Shaping an antibody against a bacterial VOC family protein

The target is a bacterial protein of the VOC family. Its site consists mainly of beta strands and adjoining loops, mixing charged and nonpolar side chains.

Target sequence: MSDGIGFIGFRTDRFDSMVRLFRDLIGLEVIRETAGATWFRLGTDAELHVYADADPDHAFFTTGPVVGLRVDDVDATRARLEADGLEMLTAIERSATAAWCHFRGPDGTVLEIIGPARR

Starting antibody Fv: VH: QVQLQQSGPRLVRPSQTLSLTCAISGDSISKSEVEWSWIRQSPSRGLEWLGRTYPHYSGDNKYAVSVESRITVNPDTSRNQFTLQLNSVTPEDTALYYCAREDFRHSFFPGDIYWGQGTLVTVSS VL: QSALTQPASVSGSPGQSITISCTGTSSDVGYYSSVHWYQQHPDKAPKVLLYEVSKRPSGVSSRFSGSKSGNTASLTISGLQAEDQADYHCQSYARNKKWVFGGGTKLTVL

Predicted structure:
Amino acid sequence: MSDGIGFIGFRTDRFDSMVRLFRDLIGLEVIRETAGATWFRLGTDAELHVYADADPDHAFFTTGPVVGLRVDDVDATRARLEADGLEMLTAIERSATAAWCHFRGPDGTVLEIIGPARR
Amino acid sequence: QVQLQQSGPRLVRPSQTLSLTCAISGDSISKSEVEWSWIRQSPSRGLEWLGRTYPHYSGDNKYAVSVESRITVNPDTSRNQFTLQLNSVTPEDTALYYCAREDFRHSFFPGDIYWGQGTLVTVSS
Amino acid sequence: QSALTQPASVSGSPGQSITISCTGTSSDVGYYSSVHWYQQHPDKAPKVLLYEVSKRPSGVSSRFSGSKSGNTASLTISGLQAEDQADYHCQSYARNKKWVFGGGTKLTVL
């Protein structure tokens, strides 16, 4: 574990209100906006994302804020999580520069690991 | 793995409509936090972003002011492709046209920007 | 929406450091932290070099660094190498949720 938290994601049926909370009341910097998603800077190396509940790609965000933890090797970390018997919610998704996946912790909390692309 | 394959005519007469297609393999056009753009490049103007579509959220298209009266970018989810239509072209629209994919899901790890192979379009009589 | 202003060309010798500027307005470069830099070699599509002002994708050398102050973003290349000879483009995500590119900078390594 080299970098801590890289992501906090909210899925909400009150999209505009949650965006207003973070942007206007708390004062987080917006770094990008799409329809149905708004991204905020959270310190130097993390982001806070708000997703509308109609977004099918985040429908499994059902246990409150999803924390994405940075790891040096997503493949190796996923293998350890699987060996411990944890429920994996997605395959490893990859880009040329990153890998990530989602899983449930022992109490059912939806979590993410994310790191550099390997191989 | 993600590939963008462009097709369309390389010669268009002035006043006609330029139409280009970008076919996507290895990804879905409807994926969240992925935008699909058309960009052109010429010696006189360099790179110029023309517009993009975000099919995950219907109706969320954006176009550059310089072309917004003439441009349409249309997704086609059934064929997993998107098109550029640029109306009323002039010789100033001669350029190398690229389609591009930008993944914004984790901005501190920018999604790949996948560029099509480029299509040189000449507008002349 | 005007193109972002970059110098048309810069040059340097191997081992030197150079900086390329990208100047816009408070509605683009000065509004969000969404400034990207692209490297483009001849006959190739542009490739992301830096994103979000200063962040490097995996595989990009630490010789490339970025910063922003007000309406100007800067790309610095330290320890110039022959393979750095290319065109460099900046891009900003503007307040109106549209992208704008700079005019591009040709870097010559002497």

All structures and binding effects here come from computation rather than measurement. Numbering is sequential along each chain. Antibody residues are marked heavy or light, and all others belong to the target. Each round starts from the parent, the best design so far.

Round 1. What does alanine in place of heavy Ser107, in CDR-H3, do?

Result: The modelled interaction is about the same. Neither version docks reliably, so the hydroxyl's role is unclear.

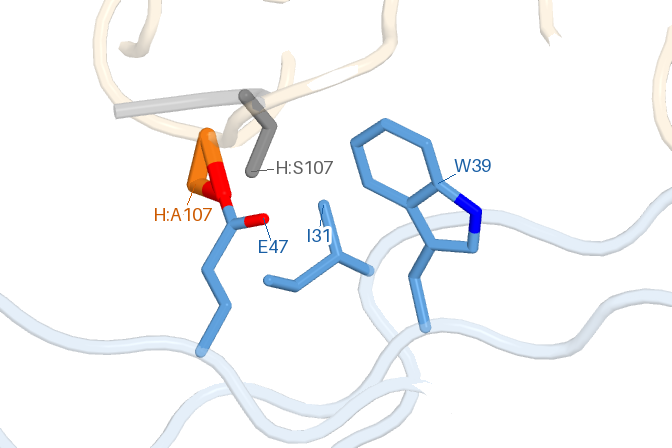
Alanine (orange) replaces heavy Ser107 (gray), with target Ile31, Trp39 and Glu47 in blue. Dashes in these pictures mark polar contacts in a single prediction; the text counts only contacts that most of the models share.

Round 2. What about tyrosine in place of light His36, in CDR-L1?

Result: Predicted binding hardly changes, and the parent stays. The tyrosine only grazes Arg32.

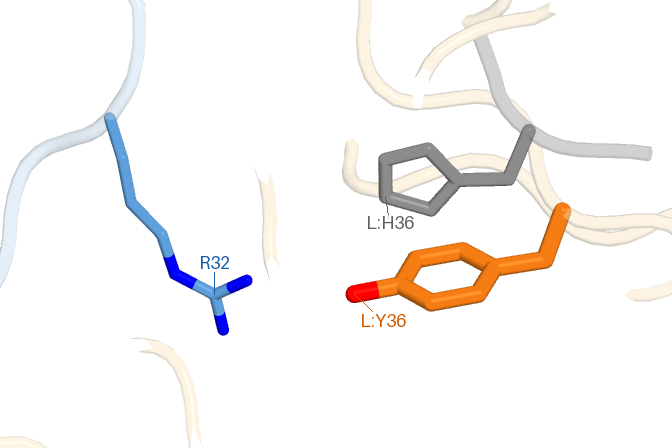
Tyrosine replaces light His36, with target Arg32.

Round 3. How does proline in place of light Ser34, in CDR-L1, fare?

Result: The modelled interaction gets weaker. Proline restricts the backbone, but no dependable pose shows whether that is the cause.

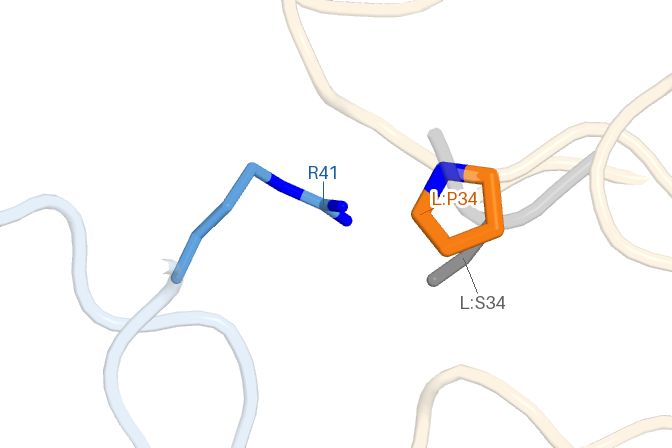
Proline replaces light Ser34, the parent overlaid on the new pose, with target Arg41.

Round 4. What follows from tryptophan in place of both heavy Tyr54 (CDR-H2) and heavy Phe104 (CDR-H3), plus arginine in place of light Tyr93 (CDR-L3)?

Result: Together they weaken the modelled interaction. Docking remains uncertain, so contacts offer no explanation.

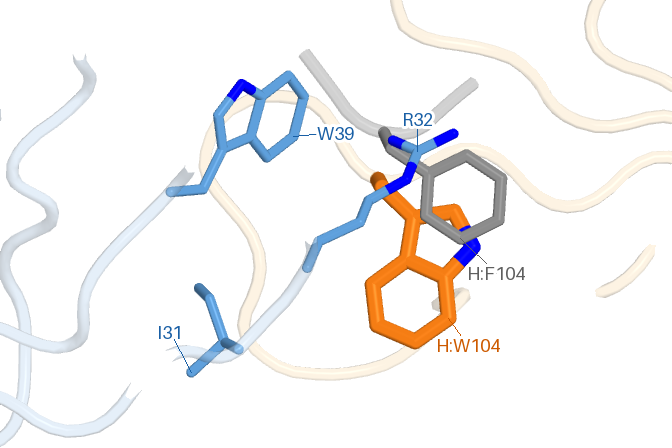
Tryptophan replaces heavy Phe104, with target Ile31, Arg32 and Trp39.

Round 5. What does tyrosine in place of heavy Glu102, in CDR-H3, do?

Result: Predicted binding is weaker. A negative charge is gone, though no partner for it can be identified yet.

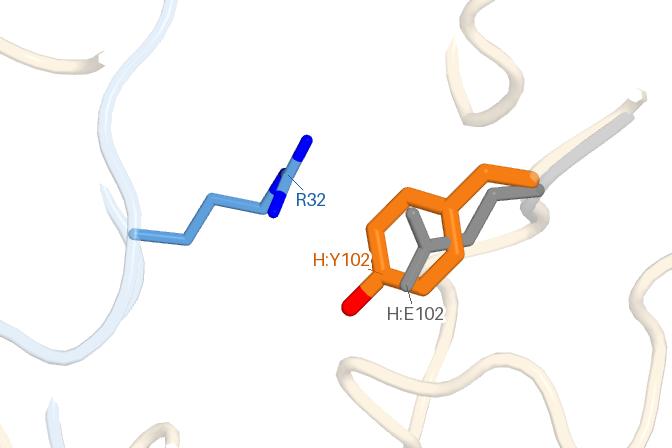
Tyrosine replaces heavy Glu102, with target Arg32.

Round 6. And serine in place of heavy Arg105, in CDR-H3?

Result: The modelled interaction holds about level, so the parent remains. The small serine just brushes Trp100.

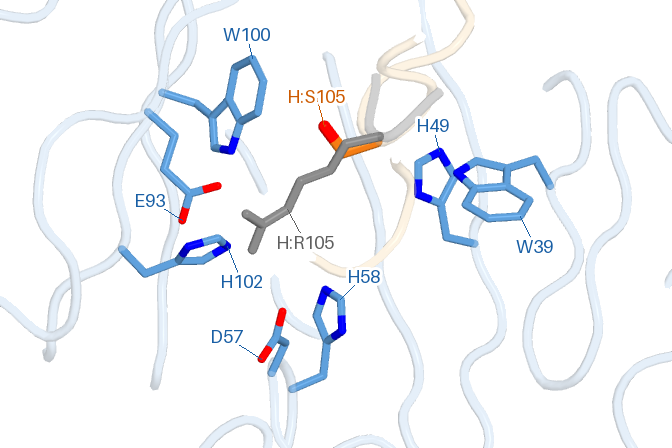
Serine replaces heavy Arg105, with target Glu93, Trp100 and His102.

Round 7. What about arginine in place of heavy His106, in CDR-H3?

Result: The modelled interaction gets stronger, and this becomes the parent. A defined pose emerges, with the arginine lying against Phe7, Trp100 and Ile114 and forming a salt bridge to Glu112. Its length probably lets it cross that nonpolar patch and reach the acid.

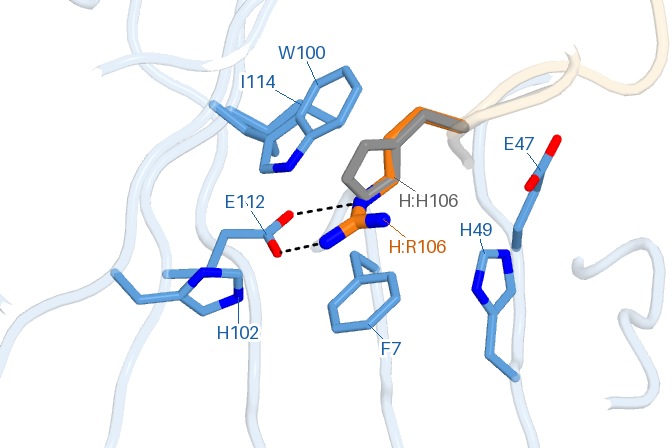
Arginine replaces heavy His106, with target Phe7, Trp100, Glu112 and Ile114.

Round 8. How does asparagine in place of light Lys97, in CDR-L3, fare?

Result: It strengthens the modelled interaction and is kept. A salt bridge to Glu33 gives way to contact with Thr34, which also gains hydrogen bonds from heavy Glu35 and heavy Arg52, while light Tyr31 meets Arg23. The shorter side chain may let its neighbours settle closer.

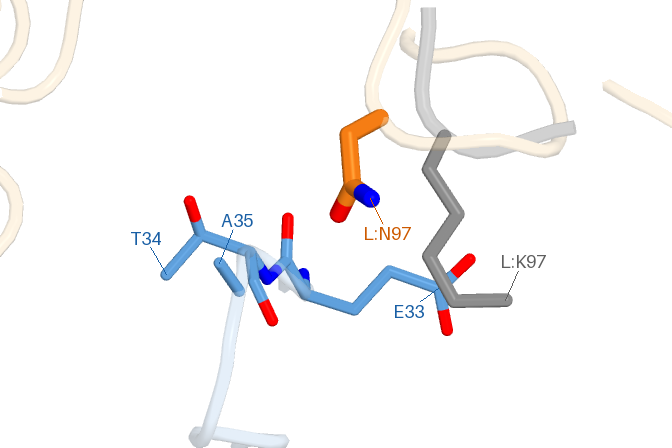
Asparagine replaces light Lys97, the parent overlaid on the new pose, with target Glu33 and Thr34.

Round 9. What does isoleucine in place of light Tyr93 do?

Result: The modelled interaction weakens. Tyrosine rests against Arg32 and hydrogen-bonds to it, whereas isoleucine, lacking ring and hydroxyl, scarcely reaches it. The new hydrogen bonds to Thr34 also disappear.

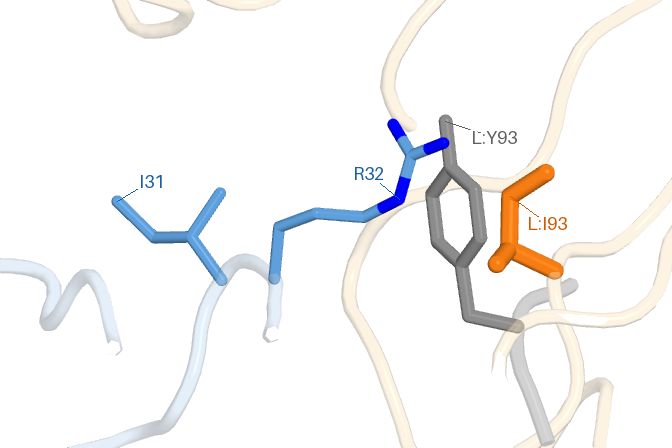
Isoleucine replaces light Tyr93, with target Ile31 and Arg32.

Round 10. What comes of asparagine in place of both heavy Phe104 and heavy Phe109, with tyrosine in place of heavy Arg106, all in CDR-H3?

Result: Predicted binding is little changed, and the parent stays. The tyrosine covers the same nonpolar patch and hydrogen-bonds to Glu112, suggesting that a charge is not essential there. Heavy Asn104 keeps Thr34 and Trp39 but loses Arg32, and heavy Asn109 still meets Thr97.

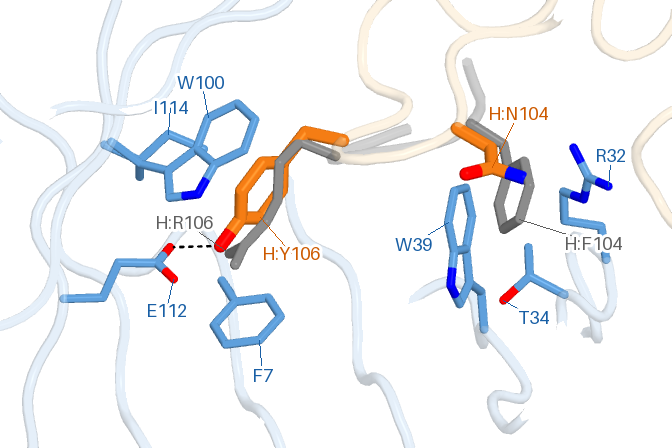
Tyrosine replaces heavy Arg106 and asparagine heavy Phe104, with target Trp39, Trp100 and Glu112.

Round 11. What about tryptophan in place of heavy Phe109, aspartate in place of heavy Pro110 (CDR-H3) and alanine in place of light Ser33 (CDR-L1)?

Result: A stronger modelled interaction carries all three forward. Where phenylalanine meets only Thr97, the larger tryptophan hydrogen-bonds with it and spreads over Arg70, Ala98 and Ile114 through Pro116. The aspartate gains contact with Thr97. The alanine gives up serine's side-chain hydrogen bonds, keeps the backbone bond to Val30 and touches Ile31. No single substitution can be credited.

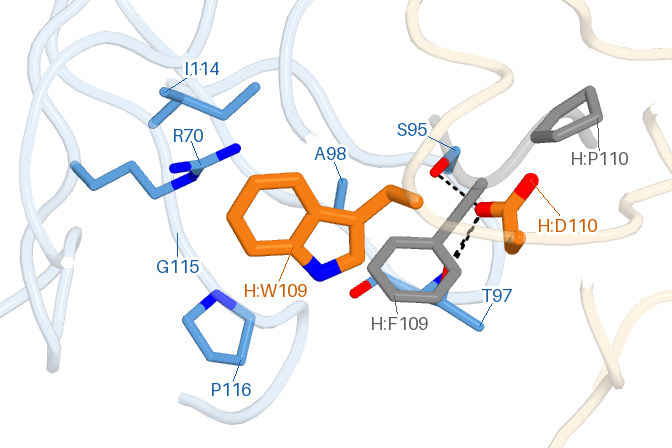
Tryptophan replaces heavy Phe109 and aspartate heavy Pro110, with target Arg70, Thr97 and Ile114.

Round 12. What follows from valine in place of heavy Arg106, asparagine in place of heavy Trp109 and glutamate in place of light Lys55 (CDR-L2)?

Result: The modelled interaction gets far weaker. Valine loses Glu112 and the nonpolar patch, asparagine only skims Thr97, and glutamate drops a hydrogen bond to the Thr44 backbone. The shorter heavy-chain side chains plausibly cover too little surface.

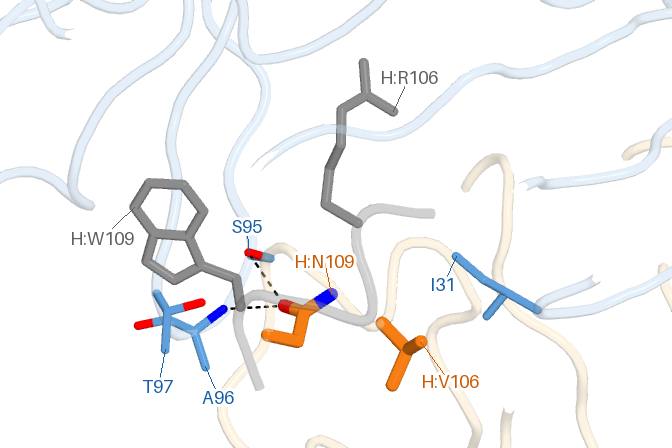
Valine replaces heavy Arg106 and asparagine heavy Trp109, the parent overlaid on the new pose, with target Ile31 and Thr97.

Round 13. How do glutamine in place of light Tyr31 (CDR-L1), tryptophan in place of light Ala33 and aspartate in place of light Tyr93 fare?

Result: Predicted binding is much weaker, and no reliable pose remains. In the parent these positions lie along Arg23 and Glu29 through Arg32. Lost rings or crowding by tryptophan could be responsible.

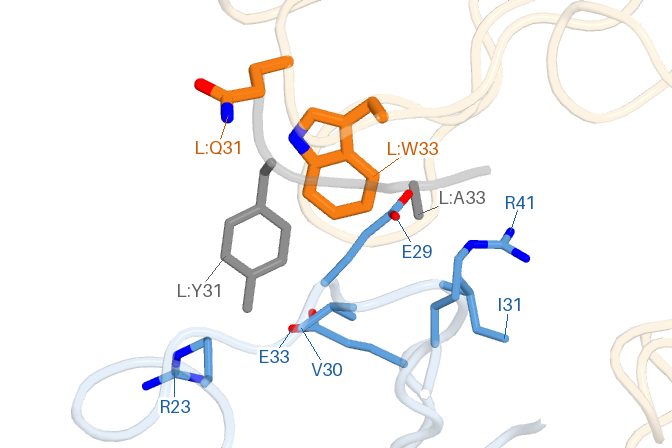
Tryptophan replaces light Ala33 and glutamine light Tyr31, with target Arg23, Val30 and Ile31.

Round 14. What does tyrosine in place of heavy Glu102 do in the current parent?

Result: It greatly weakens the modelled interaction. Glutamate forms a salt bridge with Arg32, while tyrosine finds no lasting partner, and heavy Phe108 loses its backbone hydrogen bond to Glu47. With round 5, this suggests that the negative charge matters.

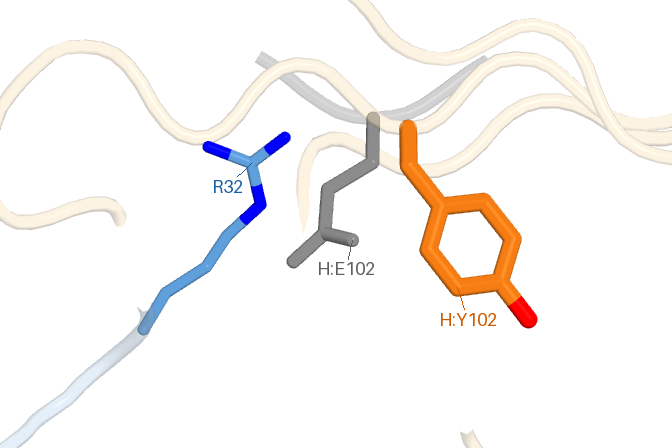
Tyrosine replaces heavy Glu102, with target Arg32.

Round 15. What about methionine in place of heavy Ser107, glutamate in place of light Tyr31 and isoleucine in place of light Ser34?

Result: The modelled interaction becomes far weaker. Removing the serine hydroxyls costs hydrogen bonds to Glu47 and the Ile31 backbone, and glutamate loses tyrosine's hold on Arg23 and Val30. Methionine's new contact with Ile114 apparently cannot compensate.

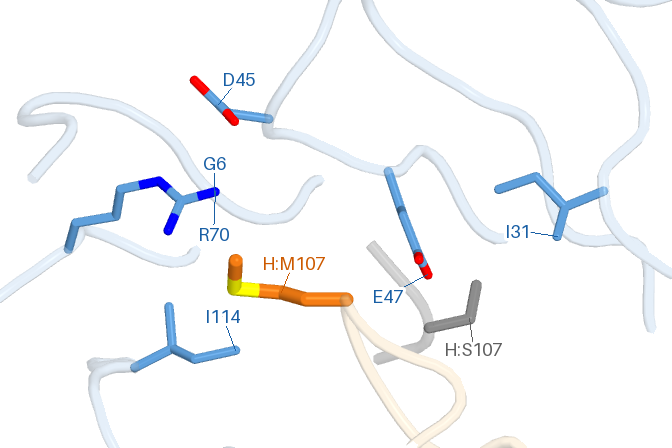
Methionine replaces heavy Ser107, with target Glu47 and Ile114.

Round 16. What comes of arginine in place of heavy His56 and leucine in place of heavy Tyr57, both in CDR-H2, with phenylalanine in place of heavy Trp109?

Result: The modelled interaction is roughly unchanged, and the parent stays. Hydrogen bonds to Gly36, Asp55 and Thr97 go, but arginine forms a salt bridge with Asp57 and phenylalanine still covers Ala98, Ile114 and Gly115. Gains and losses may cancel.

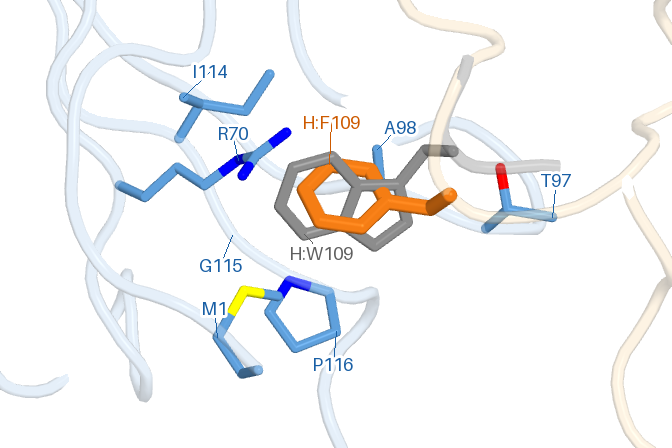
Phenylalanine replaces heavy Trp109, with target Ala98, Ile114 and Gly115.

Round 17. How do tyrosine in place of heavy Lys31 and aspartate in place of heavy Glu35, both in CDR-H1, fare with aspartate in place of heavy Arg105?

Result: Predicted binding weakens sharply, and the pose shifts. Tyrosine adds contact along Arg94 through Ala96, and heavy Asp35 keeps the salt bridge to Arg32. Heavy Asp105 trades Glu93, Arg94 and Trp100 for hydrogen bonds to Ser95 and Thr97. Reversing the charge that paired with Glu93 is a plausible cause, though not isolated.

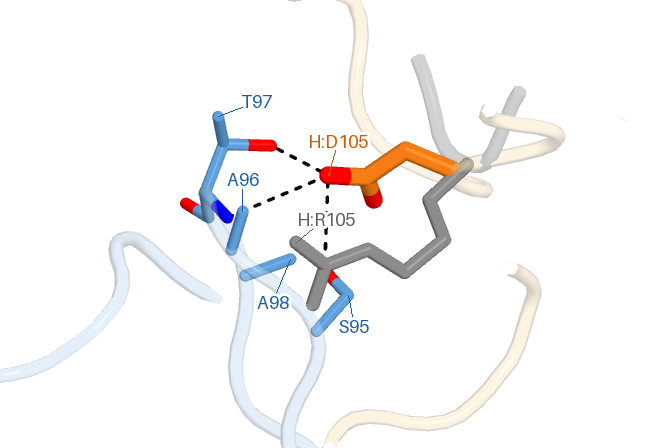
Aspartate replaces heavy Arg105, the parent overlaid on the new pose, with target Ser95 and Thr97.

The best design comes from round 11 and carries heavy Arg106, heavy Trp109, heavy Asp110, light Ala33 and light Asn97. Its modelled interaction is far stronger than the starting one, with moderate confidence in the interface.

Final design: VH: QVQLQQSGPRLVRPSQTLSLTCAISGDSISKSEVEWSWIRQSPSRGLEWLGRTYPHYSGDNKYAVSVESRITVNPDTSRNQFTLQLNSVTPEDTALYYCAREDFRRSFWDGDIYWGQGTLVTVSS VL: QSALTQPASVSGSPGQSITISCTGTSSDVGYYASVHWYQQHPDKAPKVLLYEVSKRPSGVSSRFSGSKSGNTASLTISGLQAEDQADYHCQSYARNNKWVFGGGTKLTVL

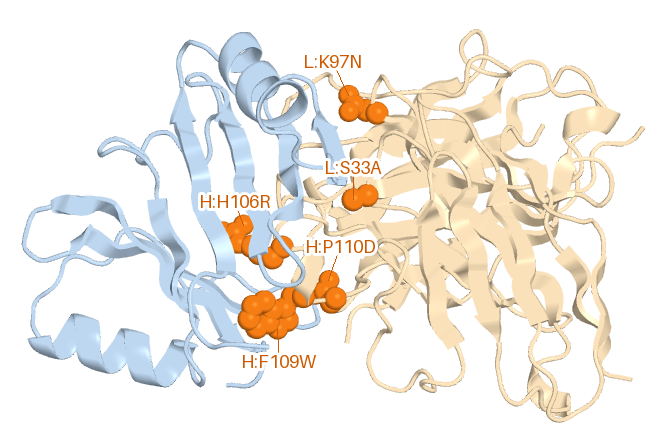
The final complex shows the target in pale blue, the antibody in pale orange and substituted side chains as orange spheres.

The predictions favor an interface carried by CDR-H3. They point to an acid at heavy 102 for Arg32, and a long side chain with a hydrogen-bonding tip at heavy 106, spanning Phe7, Trp100 and Ile114 to reach Glu112. An aromatic ring at heavy 109 suits the surface around Ala98 and Ile114, while heavy Arg105 pairs with Glu93 and heavy Ser107 with Glu47. On the light chain, they favor tyrosines at 31 and 93, small residues at 33 and 34, and asparagine at 97.

They argue against tyrosine at heavy 102, isoleucine at light 93 and proline at light 34. Less certainly, since these substitutions come in groups, they disfavor shrinking heavy 106 and 109 together, an acid at heavy 105, and added bulk where CDR-L1 meets Val30 and Ile31.